Replacements in a nanobody designed against a Vibrio DUF4832 protein

The target was a DUF4832 domain-containing protein from Vibrio, and the sequence used may be just one domain of it. Its site combined strands rich in aromatic side chains with neighbouring loops, one of them bearing an arginine and a histidine.

Target sequence: MAQIGYRLRVDTLVHPAELTPGATMTVQALLVNEGNAPPYQHHYLAYRLVNEDEETAFFNVSTADVMRWLPGEHATSSSFTLPETIPTGHYYLELALVDRHAEAEVNLANEGLQASGWYRLSDVTIR

Starting nanobody, 113 residues: QVQLQESGGGLVQPGGSLRLSCAASGTTLRTSMVGWYRQAPGKERELVASINNNGFTIYAESVEGRFTISRDNVKNTLYLQMNSLKPEDTAMYYCRDFNPNSWGQGTQVTVSS

Folding the sequences together gives this model.
């Protein structure tokens, strides 16, 4: 059976490929609700950077609340300052919809789902 | 090295108020994602209030309208103002900095007649 309700997919994700410790990372995400209804609960678009050892070096929750996002496109822009102490190296950029407890409990329609409930959608290099 | 020190817990009657503080050193709370967790007896630790680097706040449904998270960037201190306290708010309360991931030692809040 096809899904009933909302179905959110990250269509476009724009961010710097390379950053330095302490820099501001601006992420532009275009999401598409491919369903036939909006979400009715608060869930927030959240971002994290995870190194190749699966350690989280950066986490933040954006102001993008998907509640009442009607079918169609929803553009977001979020800016985060990276810690000055973030180790240099390669990181996966992962996204999730988190609840009010910052828990990733809602699926996106993207591939790249990790056991954590986060979606590994891109990467960045910190040098 | 990041250190987080909570204070302000105590015993209070239902309907009362407390203000928790979390003094931070070795990190700058202004540019971080920070929050308050609680763990009641027999329950898992849960995030009840958070504030992101832009000042956006999120509250658990159980505390919304009663609790207020705030950050004093001059004192590098995170606060939780808890009003209209209920027995179910009884828990150990922890301050957390998400970037880098750090926890305080906790402060006990007990709401009892």
């Amino acid at each position: 059976m096809a899904q009933i309700g909302y179905r959110l997919r990250v269509d476009t994700l724009v961010h710097p490929a390379e950053l330095t410790p302490g820099a501001t990372m601006t992420v532009q995400a275009l999401l598409v609700n491919e369903g036939n209804a909006p979400p009715y609960q608060h869930h927030y678009l959240a971002y994290r950077l995870v190194n190749e050892d699966e350690e989280t070096a950066f986490f933040n929750v954006s102001t993008a609340d998907v509640m009442r996002w009607l079918p169609g496109e929803h553009a977001t822009s979020s800016s985060f300052t990276l810690p000055e102490t973030i180790p240099t190296g390669h990181y996966y950029l992962e996204l999730a919809l988190v609840d009010r407890h910052a828990e990733a409990e809602v699926n996106l329609a993207n591939e790249g789902l990790q056991a954590s409930g986060w979606y590994r959608l891109s990467d960045v290099t910190i040098r | 090295q990041v250190q987080l020190q909570e204070s302000g817990g105590g015993l209070v009657q239902p309907g009362g108020s407390l203000r928790l503080s979390c003094a931070a050193s070795g990190t700058t709370l202004r540019t971080s994602m920070v929050g308050w967790y609680r763990q009641a007896p027999g329950k898992e630790r849960e995030l009840v209030a958070s504030i992101n680097n832009n000042g956006f706040t999120i509250y658990a449904e159980s505390v919304e309208g009663r609790f207020t998270i705030s950050r004093d960037n001059v004192k590098n201190t995170l606060y939780l103002q808890m009003n209209s306290l209920k027995p179910e708010d009884t828990a150990m309360y922890y301050c957390r900095d998400f970037n880098p991931n750090s926890w305080g030692q906790g402060t006990q809040v007990t709401v009892s007649s």

All structures and changes in binding described here were predicted, not measured. Numbering is sequential along each chain and follows no antibody scheme.

In the starting model, the binder's Met33 (CDR1) lay against target Phe59, Asn60 and Val61, and its Phe98 and Asn99 (CDR3) met the same strand. CDR2 reached target Tyr44, Asn60 to Thr63, and Arg100, while framework Leu47 and Glu64 engaged target His101 and Arg100, respectively. Each variant was made from the best design so far, called the parent, and replacements always refer to the binder.

The first variant combined p.Asn54Glu, p.Phe56Tyr, p.Ile58Pro and p.Asn99Ile, and was predicted to bind far more weakly than the parent. It could not be placed reliably on the target. Isoleucine lacks the amide with which Asn99 could hydrogen-bond to the backbone of target Phe59, and proline may distort CDR2, but no single cause was isolated.

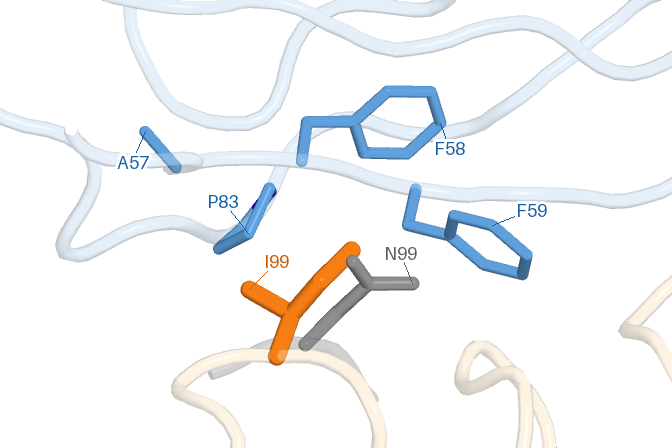
Replacement p.Asn99Ile laid onto the parent's pose near target Phe58, Phe59 and Pro83, with the old side chain gray, the new one orange and target residues blue. Throughout, dashed lines are the polar contacts of just the one model drawn; some don't hold up in repeat predictions, and the text doesn't count them.

With p.Met33Tyr and p.Asn52Gln came a binder predicted to be tighter, and it became the parent. Tyr33 covered target Phe59, Asn60 and Val61 as methionine had, perhaps more snugly with its flat ring. The longer Gln52, in CDR2, kept the hydrogen bond to the backbone of target Val61 and also bonded to target Asn60, which binder Asn53 released. Binder Asn99 gained contact with target Pro83. The credit could not be divided between the replacements.

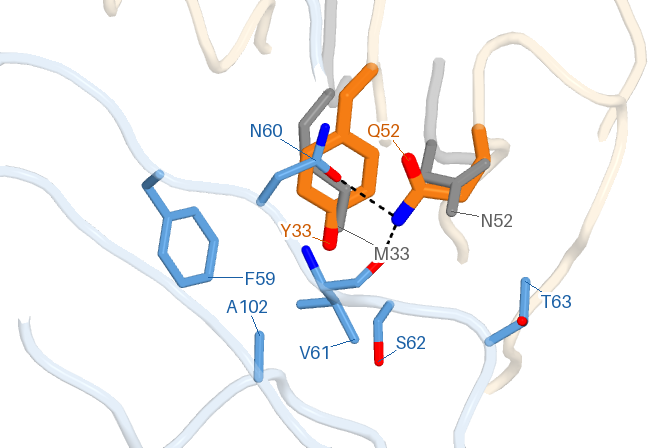
Replacements p.Met33Tyr and p.Asn52Gln beside target Phe59 to Thr63.

For p.Phe56Leu, the computed effect on binding was strongly negative. The CDR2 ring had rested on target Tyr44 and Thr63, and with leucine no dependable arrangement emerged. Hydrophobic character alone was apparently insufficient there.

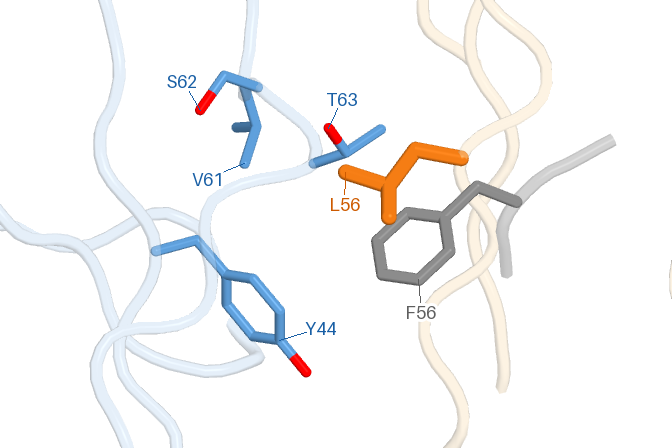
Replacement p.Phe56Leu near target Tyr44, Ser62 and Thr63.

A variant carrying p.Gln52Phe and p.Phe56Tyr was predicted to bind much more weakly. Phe52 traded its hydrogen bonds for contact with target Tyr44 and Val61 to Thr63, while Tyr56 lost target Tyr44. The binder shifted, pulling its Tyr33 off target Phe59 and Asn60 and breaking its Leu47 backbone bond to target His101, despite new bonds from CDR1. The two rings may have competed for one patch.

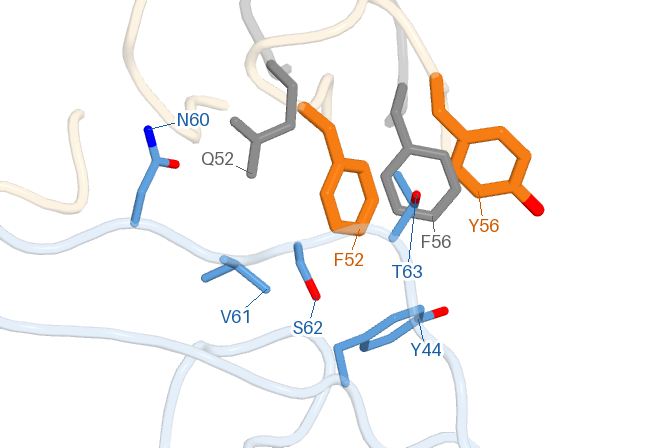
Replacements p.Gln52Phe and p.Phe56Tyr near target Tyr44 and Asn60 to Thr63.

Together, p.Tyr33Gly, p.Ile58Thr, p.Tyr59Gly and p.Pro100Ser gave a binder modelled as far looser, with no trustworthy placement. The set removed the ring over the target strand and made binder position 58, beside target Tyr44 and Arg100, smaller and polar. The glycines could also have made the backbone more flexible.

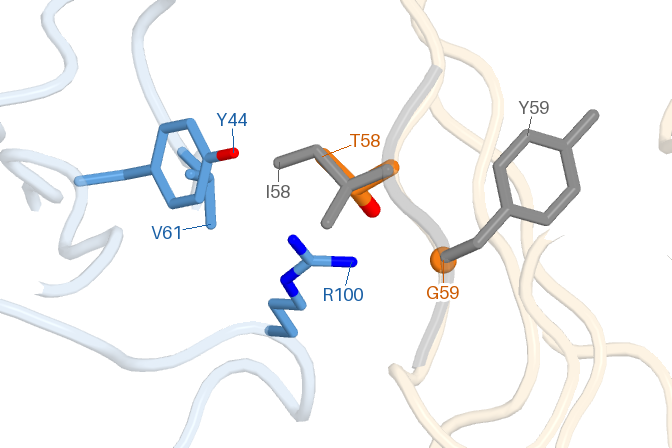
Replacements p.Ile58Thr and p.Tyr59Gly laid onto the parent's pose near target Tyr44, Val61 and Arg100.

The computed outcome of p.Tyr33Gly, p.Gln52Phe, p.Ile58Leu and p.Tyr59Ser was sharply unfavorable for binding. Gly33 only grazed target Phe59, and Phe52 took over the surface Tyr33 had covered, giving up the hydrogen bonds of Gln52. Leu58 kept its predecessor's contacts, and Ser59 kept the backbone bond to target Arg100. New bonds from binder Asn53 and Asn54 evidently did not offset the losses, which included the bond to target His101.

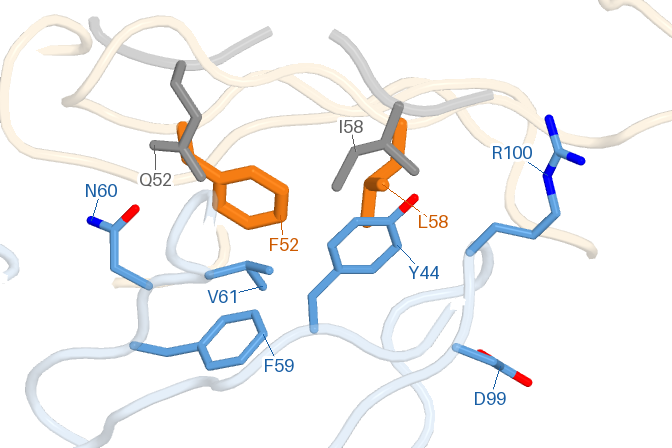
Replacements p.Ile58Leu and p.Gln52Phe near target Tyr44, Phe59 to Val61, and Arg100.

Evaluated alone, p.Phe98Leu was predicted to bind far more weakly. Binder Phe98 had leaned on target Phe59, and the leucine variant found no reliable position. This suggested that the meeting of two aromatic rings helped seat CDR3.

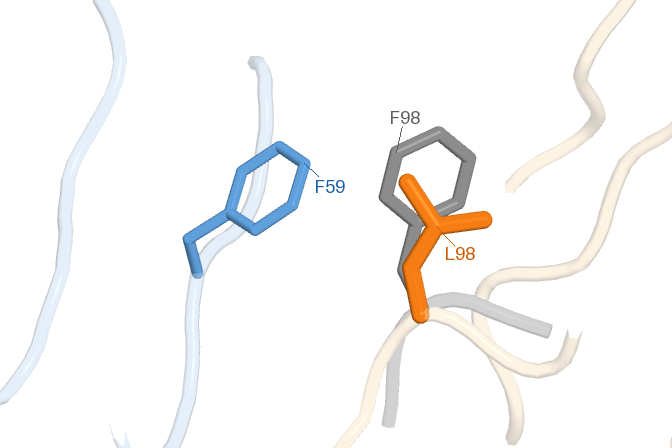
Replacement p.Phe98Leu beside target Phe59.

Pairing p.Tyr59Ile with p.Asn99Gly yielded a binder expected to be much looser, and its placement was uncertain. Glycine removed the side chain that had lain against target Phe58 and Pro83. Binder Tyr59 had bonded through its backbone, which isoleucine could in principle still do, so position 99 was the likelier cause, though this was not isolated.

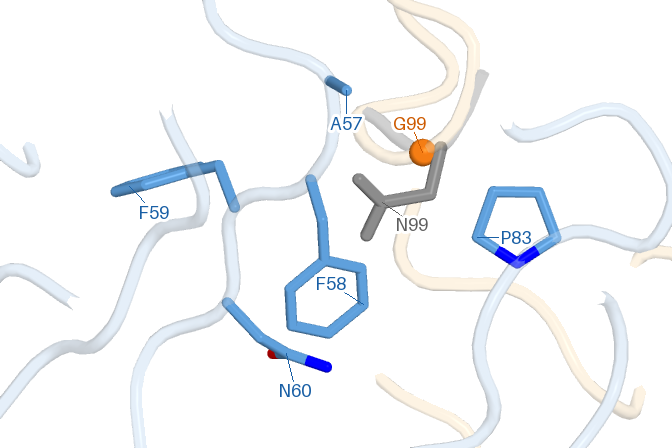
Replacement p.Asn99Gly laid onto the parent's pose near target Phe58, Phe59 and Pro83.

On its own, p.Phe56Tyr had a strongly negative computed effect on binding, and the complex could not be modelled with confidence. Only a hydroxyl had been added, so the patch at target Tyr44 and Thr63 may have had little room or no polar partner for it.

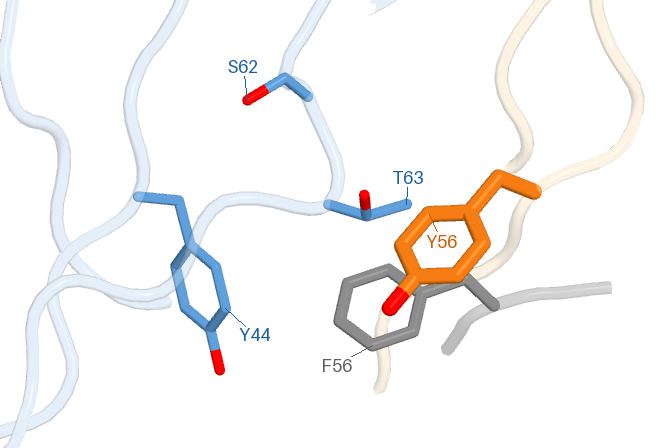
Replacement p.Phe56Tyr near target Tyr44, Ser62 and Thr63.

The variant with p.Tyr33His, p.Ile58Trp, p.Phe98Tyr and p.Asn99Leu was predicted to bind far more weakly. No credible pose was obtained. All four positions had touched the target, so added bulk at 58, added polarity at 98, the smaller ring at 33 or the missing amide at 99 could each have contributed.

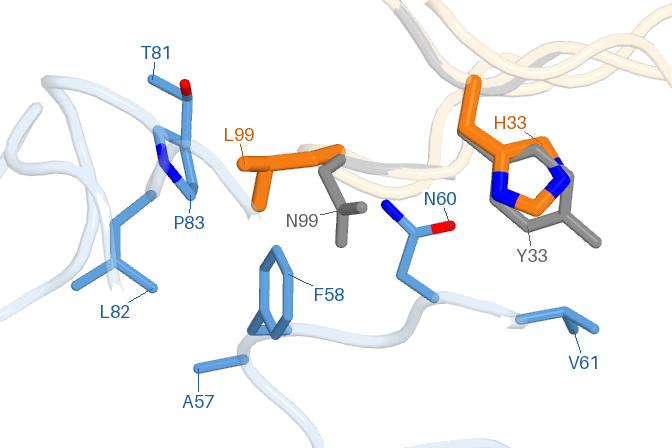
Replacements p.Asn99Leu and p.Tyr33His laid onto the parent's pose near target Phe58, Asn60, Val61 and Pro83.

From p.Thr31Val, p.Gln52Asn, p.Asn54Gly and p.Pro100Thr came a binder modelled as tighter, which was carried forward. In CDR1, Val31 settled against target Thr81, where the parent's threonine had made no steady contact, plausibly because a methyl suited that surface better than a hydroxyl. The restored Asn52 kept the backbone bond to target Val61 but lost the bond to Asn60. Gly54 and Thr100 made no lasting contact, while binder Leu47 and Phe98 gained target Ala102. No replacement could be credited individually.

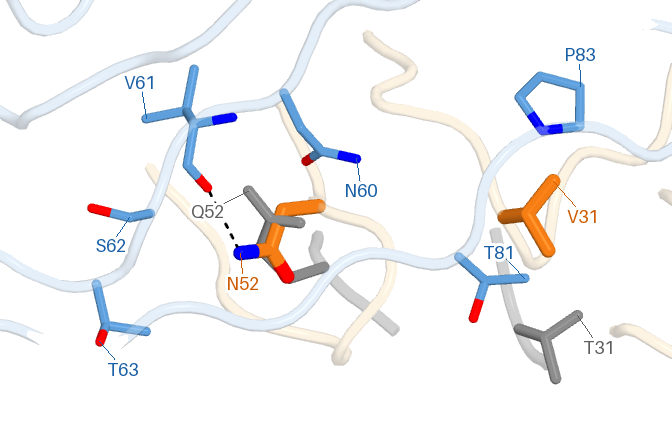
Replacements p.Gln52Asn and p.Thr31Val near target Asn60, Val61, Thr81 and Pro83.

For p.Phe56Tyr with p.Phe98Leu, the computed result was a large loss of binding. Tyr56 kept target Tyr44 and Thr63 but not Ser62, and Leu98 kept target Phe59 but not Ala102. Binder Asn99 also left target Pro83. These modest changes did not fully explain the loss, although each replacement had fared poorly alone.

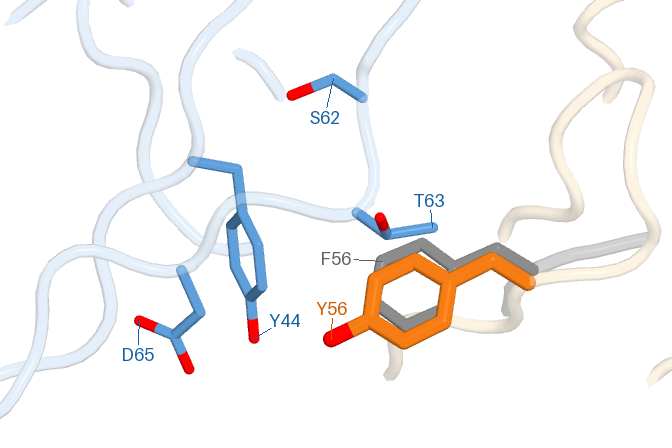
Replacement p.Phe56Tyr near target Tyr44, Ser62, Thr63 and Asp65.

A variant combining p.Val31Ala, p.Asn52Gln, p.Phe56Gly and p.Ile58Leu was predicted to bind much more weakly. Ala31 only brushed target Thr81, Gln52 lacked the backbone bond to target Val61, and Gly56 left target Tyr44, Ser62 and Thr63 without their ring. Leu58 again preserved its contacts. Given the earlier results at position 56, the missing ring probably mattered.

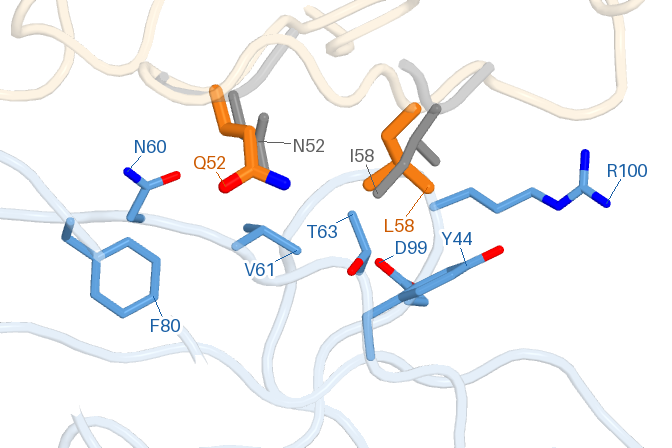
Replacements p.Ile58Leu and p.Asn52Gln near target Tyr44, Asn60, Val61 and Arg100.

With p.Val31Ala and p.Tyr33Trp, the binder was expected to be far looser. Ala31 exchanged contact with target Thr81 for a backbone bond to Asn60. The larger Trp33 left target Asn60 and reached Arg100 and Ala102, while binder Leu47 lost target His101 and Ala102. The indole may have crowded the framework away from that loop.

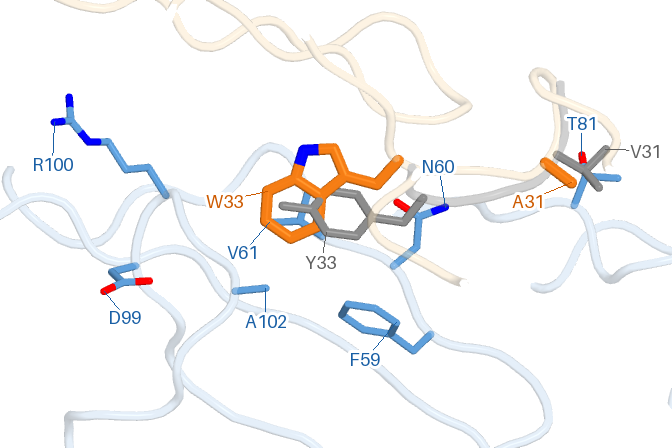
Replacements p.Tyr33Trp and p.Val31Ala near target Phe59 to Val61, Thr81, Arg100 and Ala102.

The computed effect of p.Asn53Ser was positive for binding, and this variant became the parent. In CDR2, Asn53 had rested against target Asn60 and Phe80 without a hydrogen bond, whereas serine formed one to Asn60. The shorter side chain seemed to put its hydroxyl at a suitable distance.

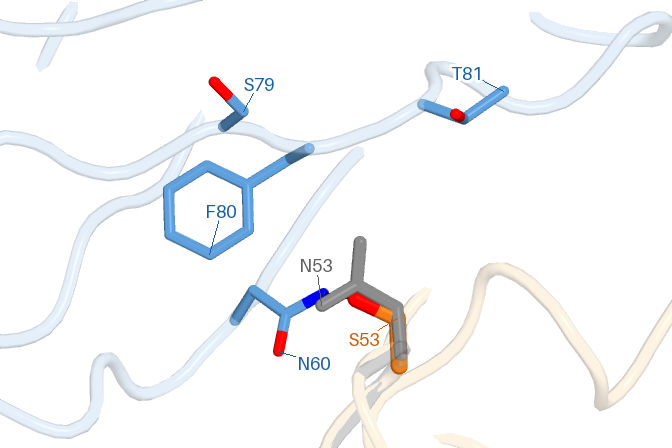
Replacement p.Asn53Ser near target Asn60 and Phe80.

The variant carrying p.Thr28Asp, p.Arg30Ser, p.Tyr33Phe and p.Phe56Leu was predicted to bind more weakly. Binder positions 28 and 30 made no steady contact before or after, and Phe33 and Leu56 kept their predecessors' partners. The contacts therefore did not explain the decline, although leucine at 56 had been unfavorable before.

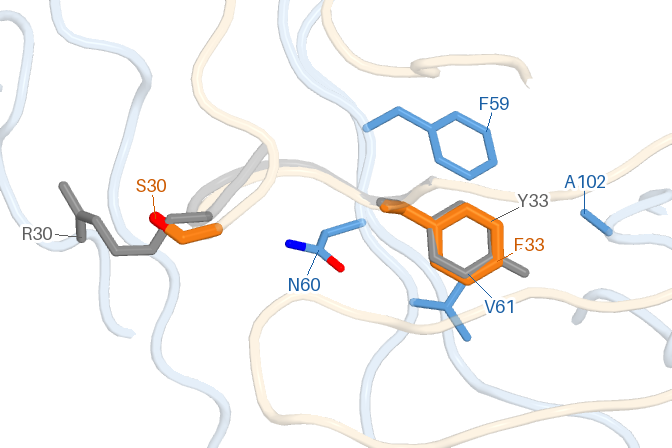
Replacements p.Tyr33Phe and p.Arg30Ser, with target Phe59 to Val61 and Ala102.

Combining p.Val31Ile and p.Tyr33Phe produced a binder modelled as about as tight as the parent, which was retained. Ile31 touched target Thr81 and Pro83 as valine had, and Phe33 still covered target Phe59 to Val61. The ring at position 33 thus appeared to matter more than its hydroxyl.

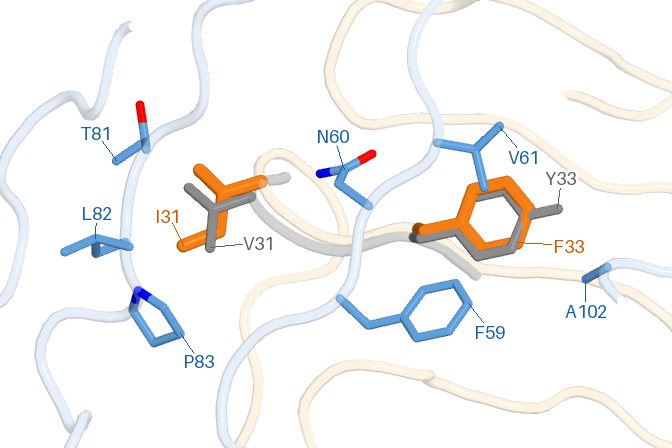
Replacements p.Tyr33Phe and p.Val31Ile near target Phe59 to Val61, Thr81 and Pro83.

For p.Phe56Asn with p.Asn99Thr, the computed outcome was strongly negative for binding. Asn56 kept target Thr63 but lost Tyr44. Thr99 preserved the bond to the backbone of target Phe59 but lost Phe58 and Pro83. Retaining that bond apparently could not make up for the reduced packing.

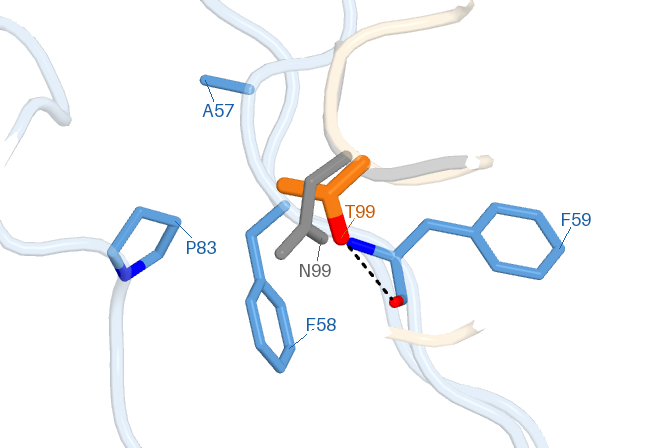
Replacement p.Asn99Thr near target Phe58, Phe59 and Pro83.

The best design overall was the p.Asn53Ser variant, which had a confidently modelled interface and was predicted to bind far better than the start. It carried p.Thr31Val, p.Met33Tyr, p.Asn53Ser, p.Asn54Gly and p.Pro100Thr, with position 52 returned to asparagine.

Final sequence: QVQLQESGGGLVQPGGSLRLSCAASGTTLRVSYVGWYRQAPGKERELVASINSGGFTIYAESVEGRFTISRDNVKNTLYLQMNSLKPEDTAMYYCRDFNTNSWGQGTQVTVSS

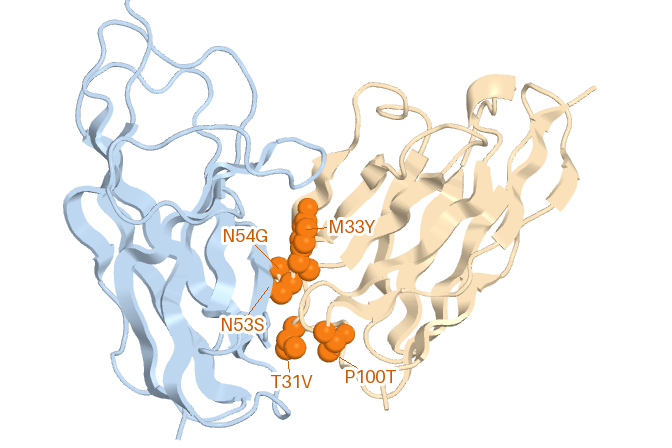
The whole final complex, with the target pale blue, the binder pale orange and side chains that differ from the start as orange spheres.

The predictions favored a binder that covered the target's Phe58 to Val61 strand with rings and small polar groups. That meant tyrosine or phenylalanine at binder position 33, Phe98 against target Phe59, and Asn99 both packing and bonding to the strand's backbone. Beside them, they favored an amide at 52 for the backbone of target Val61, serine at 53 for target Asn60, and valine or isoleucine at 31 for target Thr81 and Pro83. On the other flank, the best design kept Phe56 and Ile58 on target Tyr44, with Leu47, the Tyr59 backbone, Glu61 and the Glu64 salt bridge holding the target's Arg100 to Ala102 loop.

The clearest replacements to avoid were leucine or tyrosine at binder position 56 and leucine at 98, each unfavorable alone. The predictions also disfavored glycine or tryptophan at 33, phenylalanine at 52, alanine at 31 and every departure from Asn99 that was tried, although those were seen only in combination with other changes.